Designing a nanobody against a RelE/ParE family toxin from Hymenobacter

The target is a RelE/ParE family toxin from a type II toxin-antitoxin system of Hymenobacter, and the sequence used may cover only one domain of the protein.

Target sequence: MVQVRWTSGAPEELAQVRDYARQLSPKYAEQLIERLIERTDALVNFIRLGRIVPEYGDAAVRELLDGRYRIMYEIVSEERVDIIHIHSTAKPLPDRE

The site is largely helical. One stretch of the target supplies Pro11, Glu12, Leu14, Ala15 and Arg18, and another supplies Glu30, Ile33, Glu34, Ile37, Glu38 and Asp41. Beside them lie the strand residues Val4, Arg5 and Trp6, and Met1 in a loop. The surface thus mixes nonpolar side chains with charged, mostly acidic ones.

The binder is a 122-residue nanobody, numbered sequentially along its chain without an antibody numbering scheme.

Starting design: QVQLQESGGGLVQAGGSLRLSCAASGRISLNYILGWFRQAPGKEREFVAAVDWSGGTTYNADSVKGRFTISRDNAKNTVSLQMNSLKPEDTAVYYCAAGVGESALPRKYFYWGQGTQVTVSS

Here is the predicted structure of the unmutated complex.
């Protein structure tokens, strides 16, 4: 079974997304966080589901899109992917880690 | 969505044992870290123990290491906390929580149970 891990800045970035969304609506924030986490479940079966991140051009660094959010992940091996960033499309990408 | 329900709390004498259980229901991501926090009156929530889904690796706070054992039953979607050698300092409301990534920080846990009271008398 493919391991999906949350590493680098992604856990903190997800918490920041929740905090920001709570200012608008606590219910919306709950739904958004659940949706973003659930989007990554498909990677257990399909590690290349996400598109290659255009800014990096590295076939091992991919992303799933969910509205304004980019869920960036790295294919570490055929049996492990790391969720490395949750990023709003309105913000510049951080450096790779 | 994920829902968490704790059970097994109660009153116990110092030196005694309790086993807490947390039932998880709803859609359970394989990516979750499941854990226990506790909160005594007037204090902040304190990390107790967690187990990751992918490898079953466990993490314990220093204050409970050697006394508390966290375990996961994936078939039953439950997480348990065996608490041995209990001390009055362990008195708190114990919360089950689910989050992502390895952390002792409550902000990285996104789903919380309602809590179960544990009282350790001297």
């Amino acid at each position: 079974m493919v391991q999906v891990r949350w590493t680098s800045g992604a856990p903190e970035e997800l918490a920041q997304v929740r905090d920001y969304a709570r200012q608008l609506s606590p219910k919306y924030a709950e739904q958004l966080i659940e949706r973003l986490i659930e989007r990554t479940d498909a990677l257990v079966n399909f590690i290349r589901l996400g598109r290659i991140v255009p800014e990096y051009g590295d076939a091992a660094v991919r992303e799933l899109l969910d509205g304004r959010y980019r869920i960036m992940y790295e294919i570490v091996s055929e049996e492990r992917v790391d969720i490395i960033h949750i990023h709003s499309t309105a913000k510049p990408l951080p450096d790779r880690e | 969505q994920v829902q968490l329900q704790e059970s097994g709390g109660g009153l116990v004498q110092a030196g005694g044992s309790l086993r807490l259980s947390c039932a998880a229901s709803g859609r359970i991501s394989l990516n979750y870290i499941l854990g226990w926090f506790r909160q005594a009156p007037g204090k902040e929530r304190e990390f107790v123990a967690a187990v990751d889904w992918s490898g079953g690796t466990t993490y314990n706070a220093d204050s409970v290491k050697g006394r508390f054992t966290i375990s996961r039953d994936n078939a039953k979607n439950t997480v348990s906390l065996q608490m041995n050698s209990l001390k009055p300092e362990d008195t708190a409301v114990y919360y089950c929580a689910a989050g992502v990534g390895e952390s002792a920080l409550p902000r990285k846990y996104f789903y919380w149970g309602q809590g179960t009271q544990v009282t350790v008398s001297s």

At the start, its CDR1 loop lies against the target's Met1, Val4 and the stretch from Ile37 to Asp41, while CDR3 reaches Trp6, the helix around Ala15, Ile33 and Ile37. Each variant is made from, and compared with, the best design so far, called the parent. All structures and binding effects here come from computation, and none is an experimental measurement.

Variant 1. Changing the binder's arginine 27 to serine, in CDR1, leaves the ranking about the same. Arg27 rests against the target's Glu38 and forms a salt bridge with Asp41, whereas the short serine only grazes Glu38. The binder's Trp53 picks up a contact with the target's Gln3. The salt bridge seems dispensable, perhaps because water competes for such charges. The parent stays.

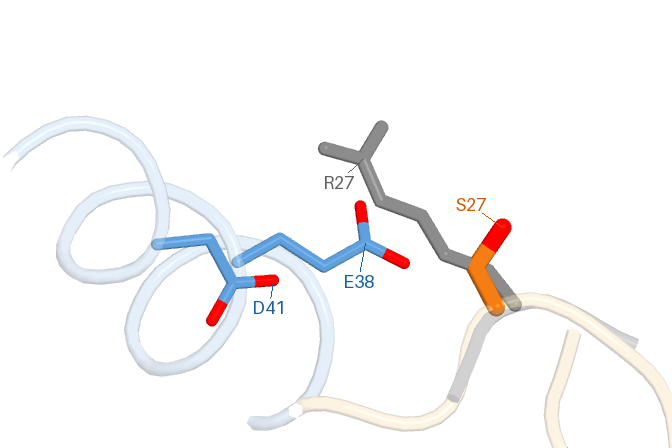
Arginine 27 to serine near Glu38 and Asp41, with the old side chain gray, the new one orange and target residues blue, as in all the close-ups. Each close-up shows one of several predicted models, with close polar atoms joined by dashes; a bond that most other predictions lack is treated as absent in the text.

Variant 2. With valine 100 changed to leucine in CDR3, the modelled interaction gets stronger. Valine touches the target's Trp6, Pro11 and Ile37. Leucine keeps Trp6 and Ile37 but gives up Pro11, and the binder's Arg107 now leans on the target's Glu12. The longer side chain may fit this nonpolar patch more snugly. This variant becomes the parent.

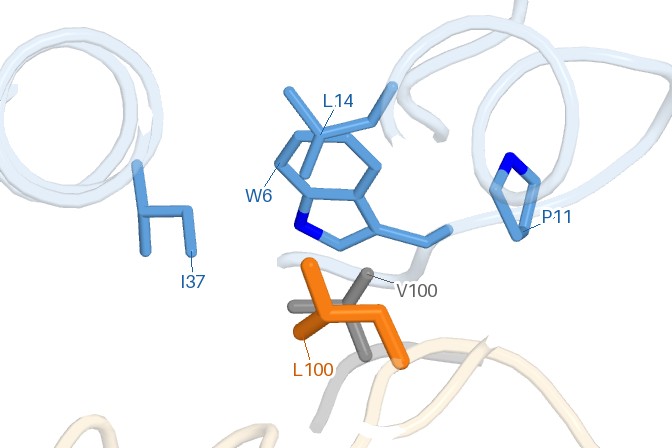
Valine 100 to leucine, with the target's Trp6, Pro11, Leu14 and Ile37.

Variant 3. Changing glycine 55 to threonine, in CDR2, brings a large predicted loss. Gly55 has no lasting contact with the target, yet the variant cannot be placed with confidence, so contacts offer no explanation. Glycine can adopt backbone angles that a branched residue resists, and the loop may depend on that. The change is dropped.

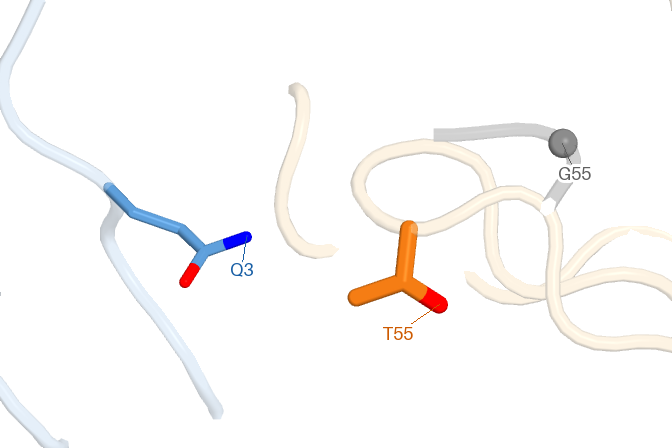
Glycine 55 to threonine near the target's Gln3, with the variant laid onto the parent's pose.

Variant 4. Lysine 108 to valine, in CDR3, makes no appreciable difference to the ranking. Lysine lies against the target's Pro11 and Glu12, and valine retains only Pro11. Although the lysine is beside an acid, it forms no salt bridge, which suggests that its charge contributes little. The parent keeps Lys108.

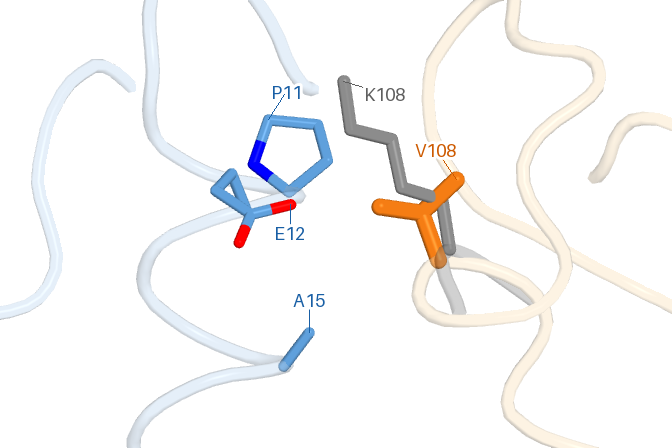
Lysine 108 to valine, beside the target's Pro11, Glu12 and Ala15.

Variant 5. When serine 29 is changed to glutamine in CDR1, predicted binding is essentially unchanged. In this parent the serine only brushes the target's Asp41, while the longer glutamine makes a hydrogen bond to it. That bond may do little more than replace one to water. Ser29 stays.

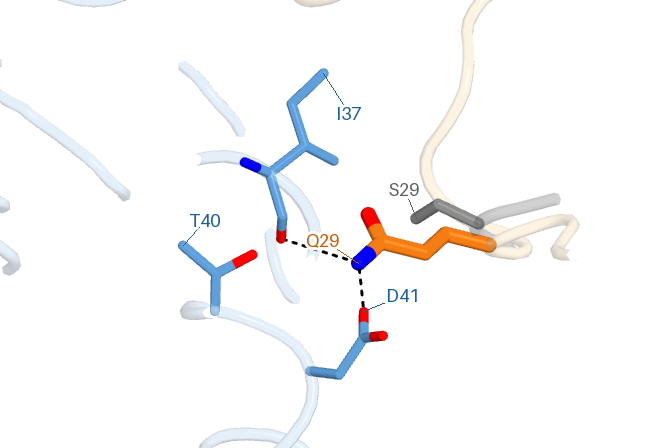
Serine 29 to glutamine, with the target's Ile37, Thr40 and Asp41.

Variant 6. Changing arginine 27 to isoleucine, serine 29 to leucine and phenylalanine 110 to leucine makes the nanobody far less likely to bind, by the model. No reliable pose emerges. In the parent, Arg27 and Ser29 face the target's acidic Glu38 and Asp41 region, and Phe110 in CDR3 nestles against Leu14, Ala15, Arg18 and Ile33. Greasy groups beside acids could be costly, as could losing the ring, but these effects cannot be separated. None of the changes is kept.

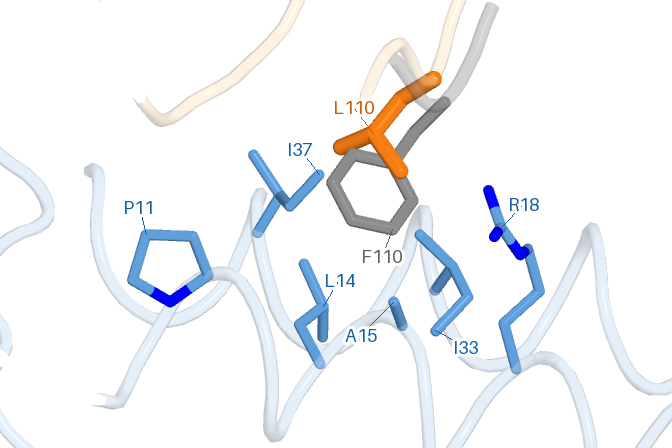
Phenylalanine 110 to leucine, with the target's Pro11, Leu14, Ala15, Arg18, Ile33 and Ile37.

Variant 7. The combination of arginine 27 to lysine, asparagine 31 to glutamine and phenylalanine 110 to alanine ranks far worse. Again the model finds no dependable pose. Lysine preserves the charge near the target's Asp41, but glutamine lengthens a CDR1 side chain that hydrogen bonds to the backbone of Val4, and alanine removes the whole ring at 110. Position 110 is a suspect shared with variant 6, though neither variant isolates it. The parent stands.

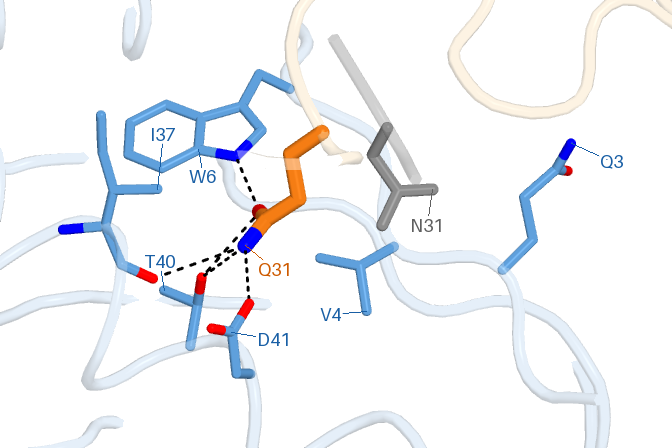
Asparagine 31 to glutamine, with the target's Gln3, Val4, Trp6, Ile37, Thr40 and Asp41.

Variant 8. Together, arginine 27 to glutamine, asparagine 31 to glutamate and glycine 101 to aspartate are predicted to destabilize the complex greatly. Gln27 loses hold of the target, and Glu31 hydrogen bonds to Gln3 instead of the Val4 backbone. In CDR3, Asp101 presses on Pro11, where glycine only skims Trp6 and Pro11. The binder's Leu30 gains Val4, but its Gln1 loses a backbone hydrogen bond to Glu34 and Arg107 no longer leans on Glu12. Making the binder more negative may suit this acidic site poorly, though no single change can be blamed. All are discarded.

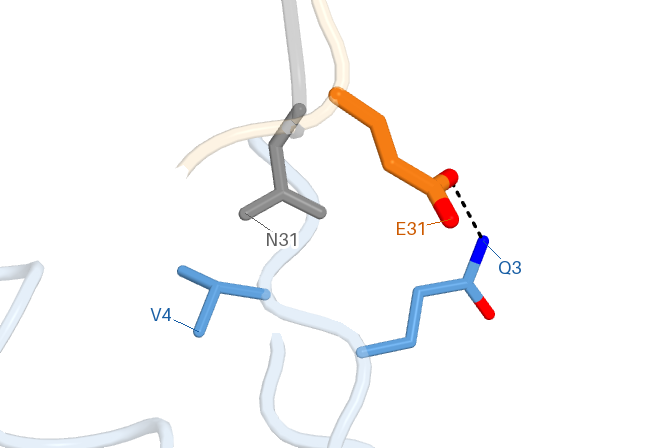
Asparagine 31 to glutamate, beside the target's Gln3 and Val4.

Variant 9. Tyrosine 32 to leucine, in CDR1, gives neither a predicted gain nor a loss of any note. Tyrosine makes a glancing contact with the target's Ile37, and leucine makes no persistent contact. Nearby, the binder's Ser29 gains a hydrogen bond to Asp41. The tyrosine apparently adds little in this parent, which is retained.

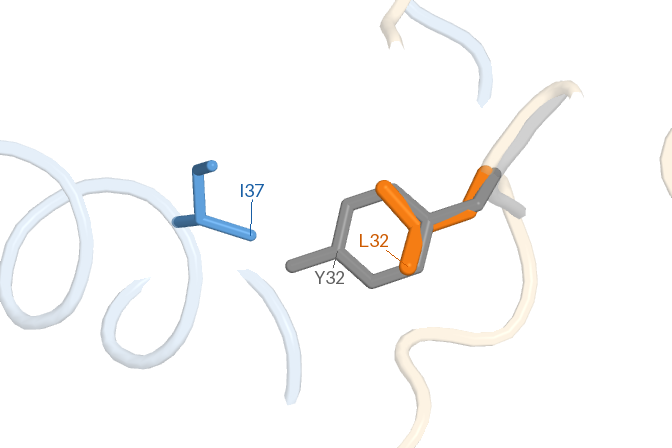
Tyrosine 32 to leucine, near the target's Ile37.

Variant 10. With arginine 107 changed to lysine in CDR3, the modelled interaction gets much weaker. Arginine forms salt bridges with the target's Glu12 and Asp19 and a backbone hydrogen bond to Arg18, whose positive charge is close by. Lysine keeps the Glu12 bridge and the backbone bond and avoids the close like charge, but loses Asp19. Positive charge alone seems insufficient, and arginine's longer reach and broad, flat tip may be what matters. Arg107 stays.

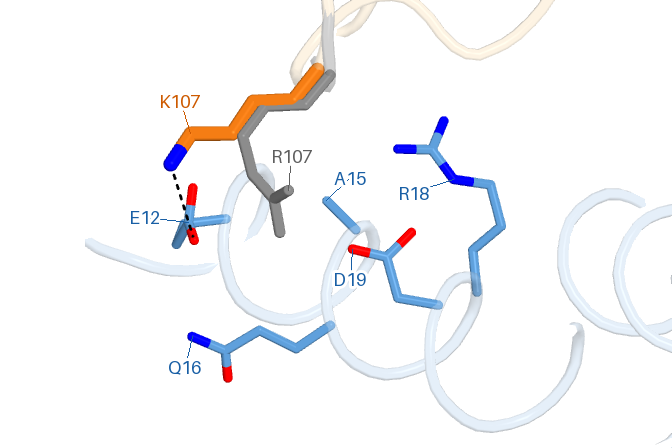
Arginine 107 to lysine, with the target's Glu12, Ala15, Gln16, Arg18 and Asp19.

Variant 11. A change of glycine 101 to valine ranks far worse. Glycine sits lightly against the target's Trp6 and Pro11, whereas valine meets Ile33 and Glu34, with the nanobody in a different pose. The original arrangement probably cannot accommodate a branched side chain here, and the new contacts do not compensate. The glycine is kept.

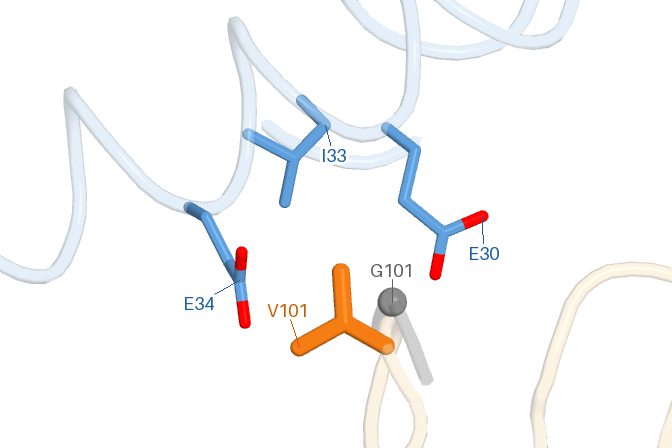
Glycine 101 to valine, with the old binder laid onto the new pose near the target's Glu30, Ile33 and Glu34.

Variant 12. Changing tyrosine 32 to phenylalanine yields a predicted gain. Both rings make only slight contact with the target's Ile37, so the local contacts do not explain it. Elsewhere, the binder's Tyr109 gains a backbone hydrogen bond to the target's Arg18. Since leucine here is neutral, the benefit may come from keeping the ring while shedding the hydroxyl, letting the loops settle differently. This is the new parent.

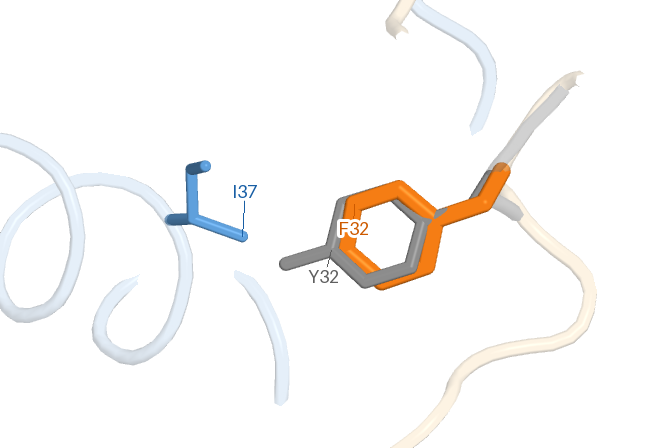
Tyrosine 32 to phenylalanine, near the target's Ile37.

Variant 13. Asparagine 31 to isoleucine, leucine 100 to phenylalanine and arginine 107 to phenylalanine together make binding much less likely, by the model. The variant has no trustworthy pose. It removes a polar group beside the target's Val4, adds bulk at Trp6 and Ile37, and gives up the charge that pairs with Glu12. Variant 10 makes the loss of arginine a plausible cause, but the other changes may contribute. The parent is unchanged.

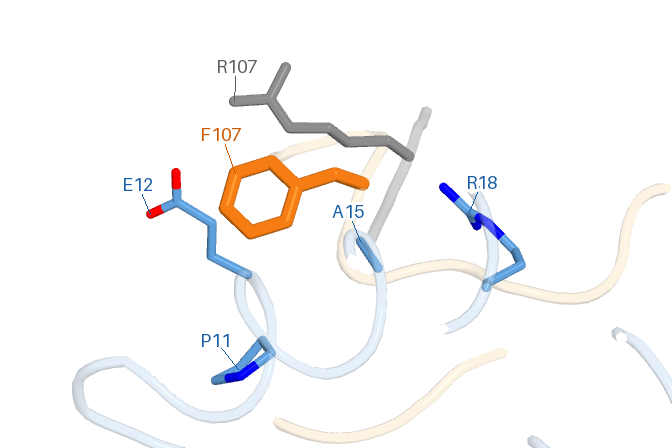
Arginine 107 to phenylalanine, with the target's Pro11, Glu12, Ala15 and Arg18.

Variant 14. Leucine 34 to methionine, in CDR1, ranks about level with the parent. Neither side chain makes regular contact with the target, and exchanging similar nonpolar residues away from the interface would be expected to matter little. Leu34 remains.

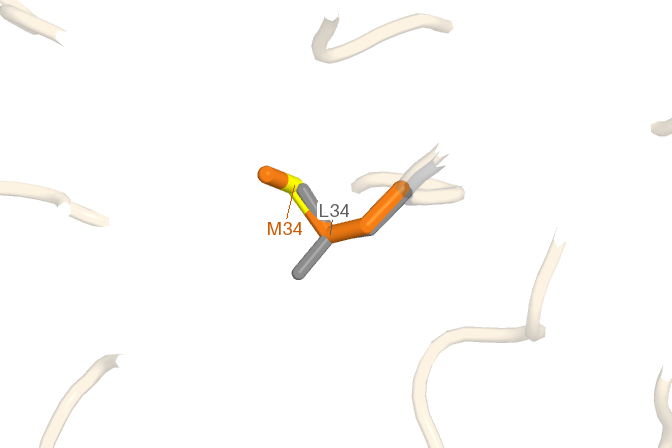
Leucine 34 to methionine, with no target residue close enough to draw.

Variant 15. Changing phenylalanine 110 to tyrosine is predicted to destabilize the complex severely. The ring still meets the target's Leu14, Ala15, Arg18 and Ile33, and tyrosine adds hydrogen bonds to the backbone of Pro11 and Ala15. The binder's Tyr111, however, loses contact with Ile37. The hydroxyl may be crowded into a space that just fits phenylalanine, at a cost the new bonds cannot repay. The change is not carried forward.

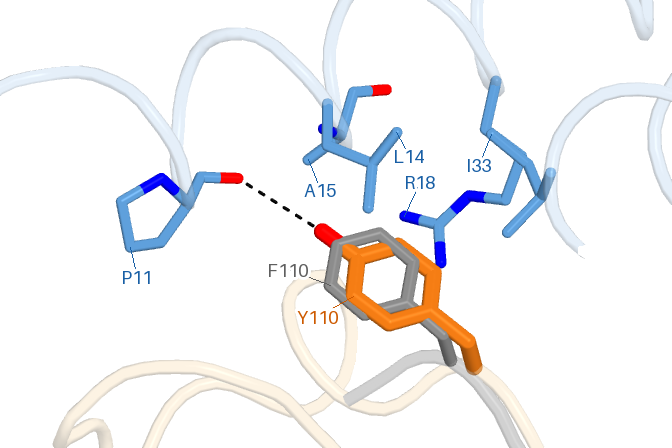
Phenylalanine 110 to tyrosine, among the target's Pro11, Leu14, Ala15, Arg18 and Ile33.

Variant 16. Phenylalanine 110 to methionine also produces a large predicted loss. Methionine touches the same target residues and adds a backbone hydrogen bond to Arg18, but the pose shifts. The binder's Arg107 and Tyr109 lose their backbone bonds to Arg18, and Trp53 leaves Gln3. New contacts from Gln1 to the target's Glu30, and from Lys108 to the backbone of Ser8, do not make up for this. With variant 15, this suggests that the exact shape of phenylalanine matters, beyond being nonpolar. Phe110 stays.

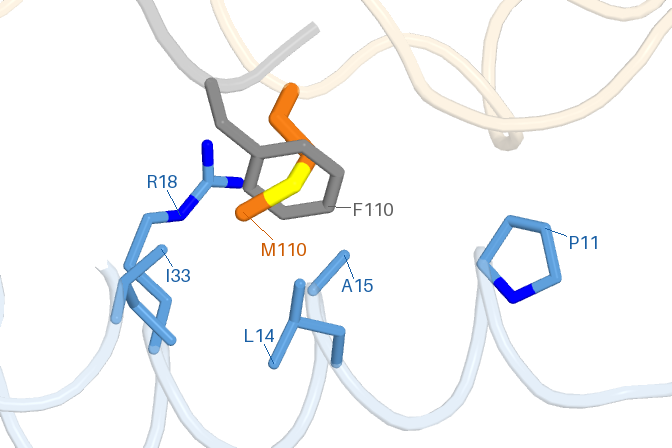
Phenylalanine 110 to methionine, among the target's Pro11, Leu14, Ala15, Arg18 and Ile33.

Variant 17. The modelled interaction gets weaker when glycine 101 is changed to glutamine. The new side chain lies against the target's Pro11, and glycine's light touch on Trp6 disappears. Valine here also ranks worse, as does the combination containing aspartate, so the loop probably needs glycine's small size or backbone freedom. The parent is kept.

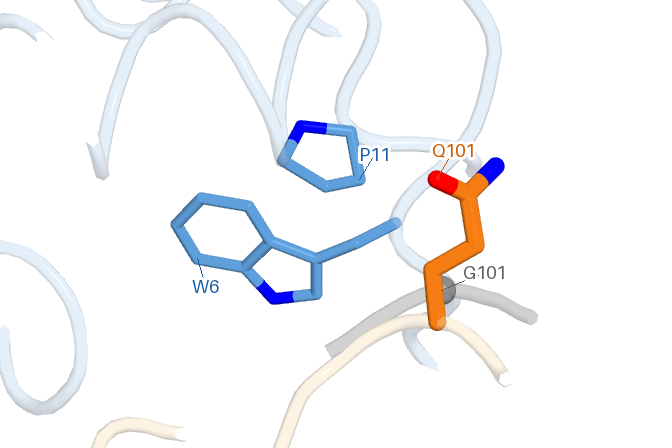
Glycine 101 to glutamine, beside the target's Trp6 and Pro11.

Variant 18. The combination of asparagine 31 to serine, leucine 105 to aspartate and lysine 108 to valine ranks far better. Ser31 hydrogen bonds to the backbone of the target's Val4, which asparagine merely rests against in this parent. Position 105 in CDR3 stays clear of the target, so aspartate may help by replacing an exposed greasy group. Val108 keeps lysine's contacts with Pro11 and Glu12.

Elsewhere, the binder's Ser29 bonds to Asp41 and Leu100 reaches Pro11, while Trp53 leaves Gln3, Arg107 loses its salt bridge to Glu12, and Tyr111 loses a hydrogen bond to Glu34. Valine 108 alone is neutral in an earlier parent, which points toward the other changes or the combination, but the credit cannot be assigned. All are kept.

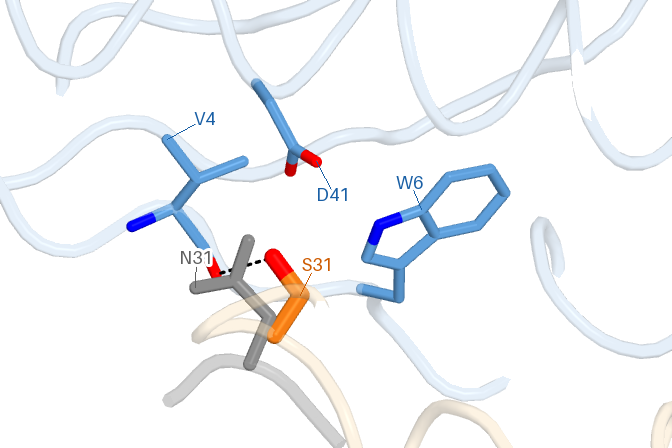
Asparagine 31 to serine, with the target's Val4, Trp6 and Asp41.

Variant 18 is the best design overall. It carries Ser31, Phe32, Leu100, Asp105 and Val108, ranks far better than the start, and has a confidently predicted interface.

Final design: QVQLQESGGGLVQAGGSLRLSCAASGRISLSFILGWFRQAPGKEREFVAAVDWSGGTTYNADSVKGRFTISRDNAKNTVSLQMNSLKPEDTAVYYCAAGLGESADPRVYFYWGQGTQVTVSS

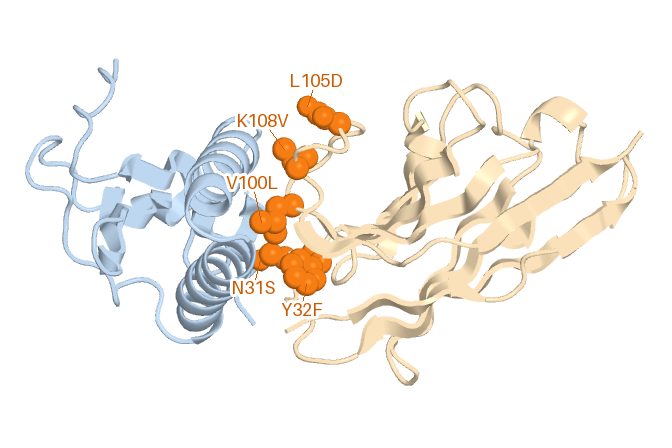
The whole final complex, with the target pale blue, the binder pale orange and side chains that differ from the start as orange spheres.

The predictions favor a binder that fits the target's nonpolar surface closely through CDR3. They prefer phenylalanine at binder position 110, against Leu14, Ala15, Arg18 and Ile33, and leucine at 100, against Trp6, Pro11 and Ile37, with glycine beside it at 101. Arginine is preferred to lysine at 107, although it keeps only its backbone bond to Arg18 in the final complex, so salt bridges may not be the whole reason. In CDR1 they favor phenylalanine at 32, next to Ile37. Serine at 31, bonding to the Val4 backbone, is supported only in combination with Asp105 and Val108.

Around this core, the binder's Gln1 meets the target's Glu30 and Glu34, Arg27 touches Glu38, Ser29 bonds to Asp41, and Glu102 pairs with Arg5. Positions 27, 29, 34 and 108 each tolerate the single substitution tried. The predictions argue against replacing Phe110 or Arg107 even with similar residues, against adding side chains at Gly55 or Gly101, and against assuming that an extra hydrogen bond will outweigh a poorer fit.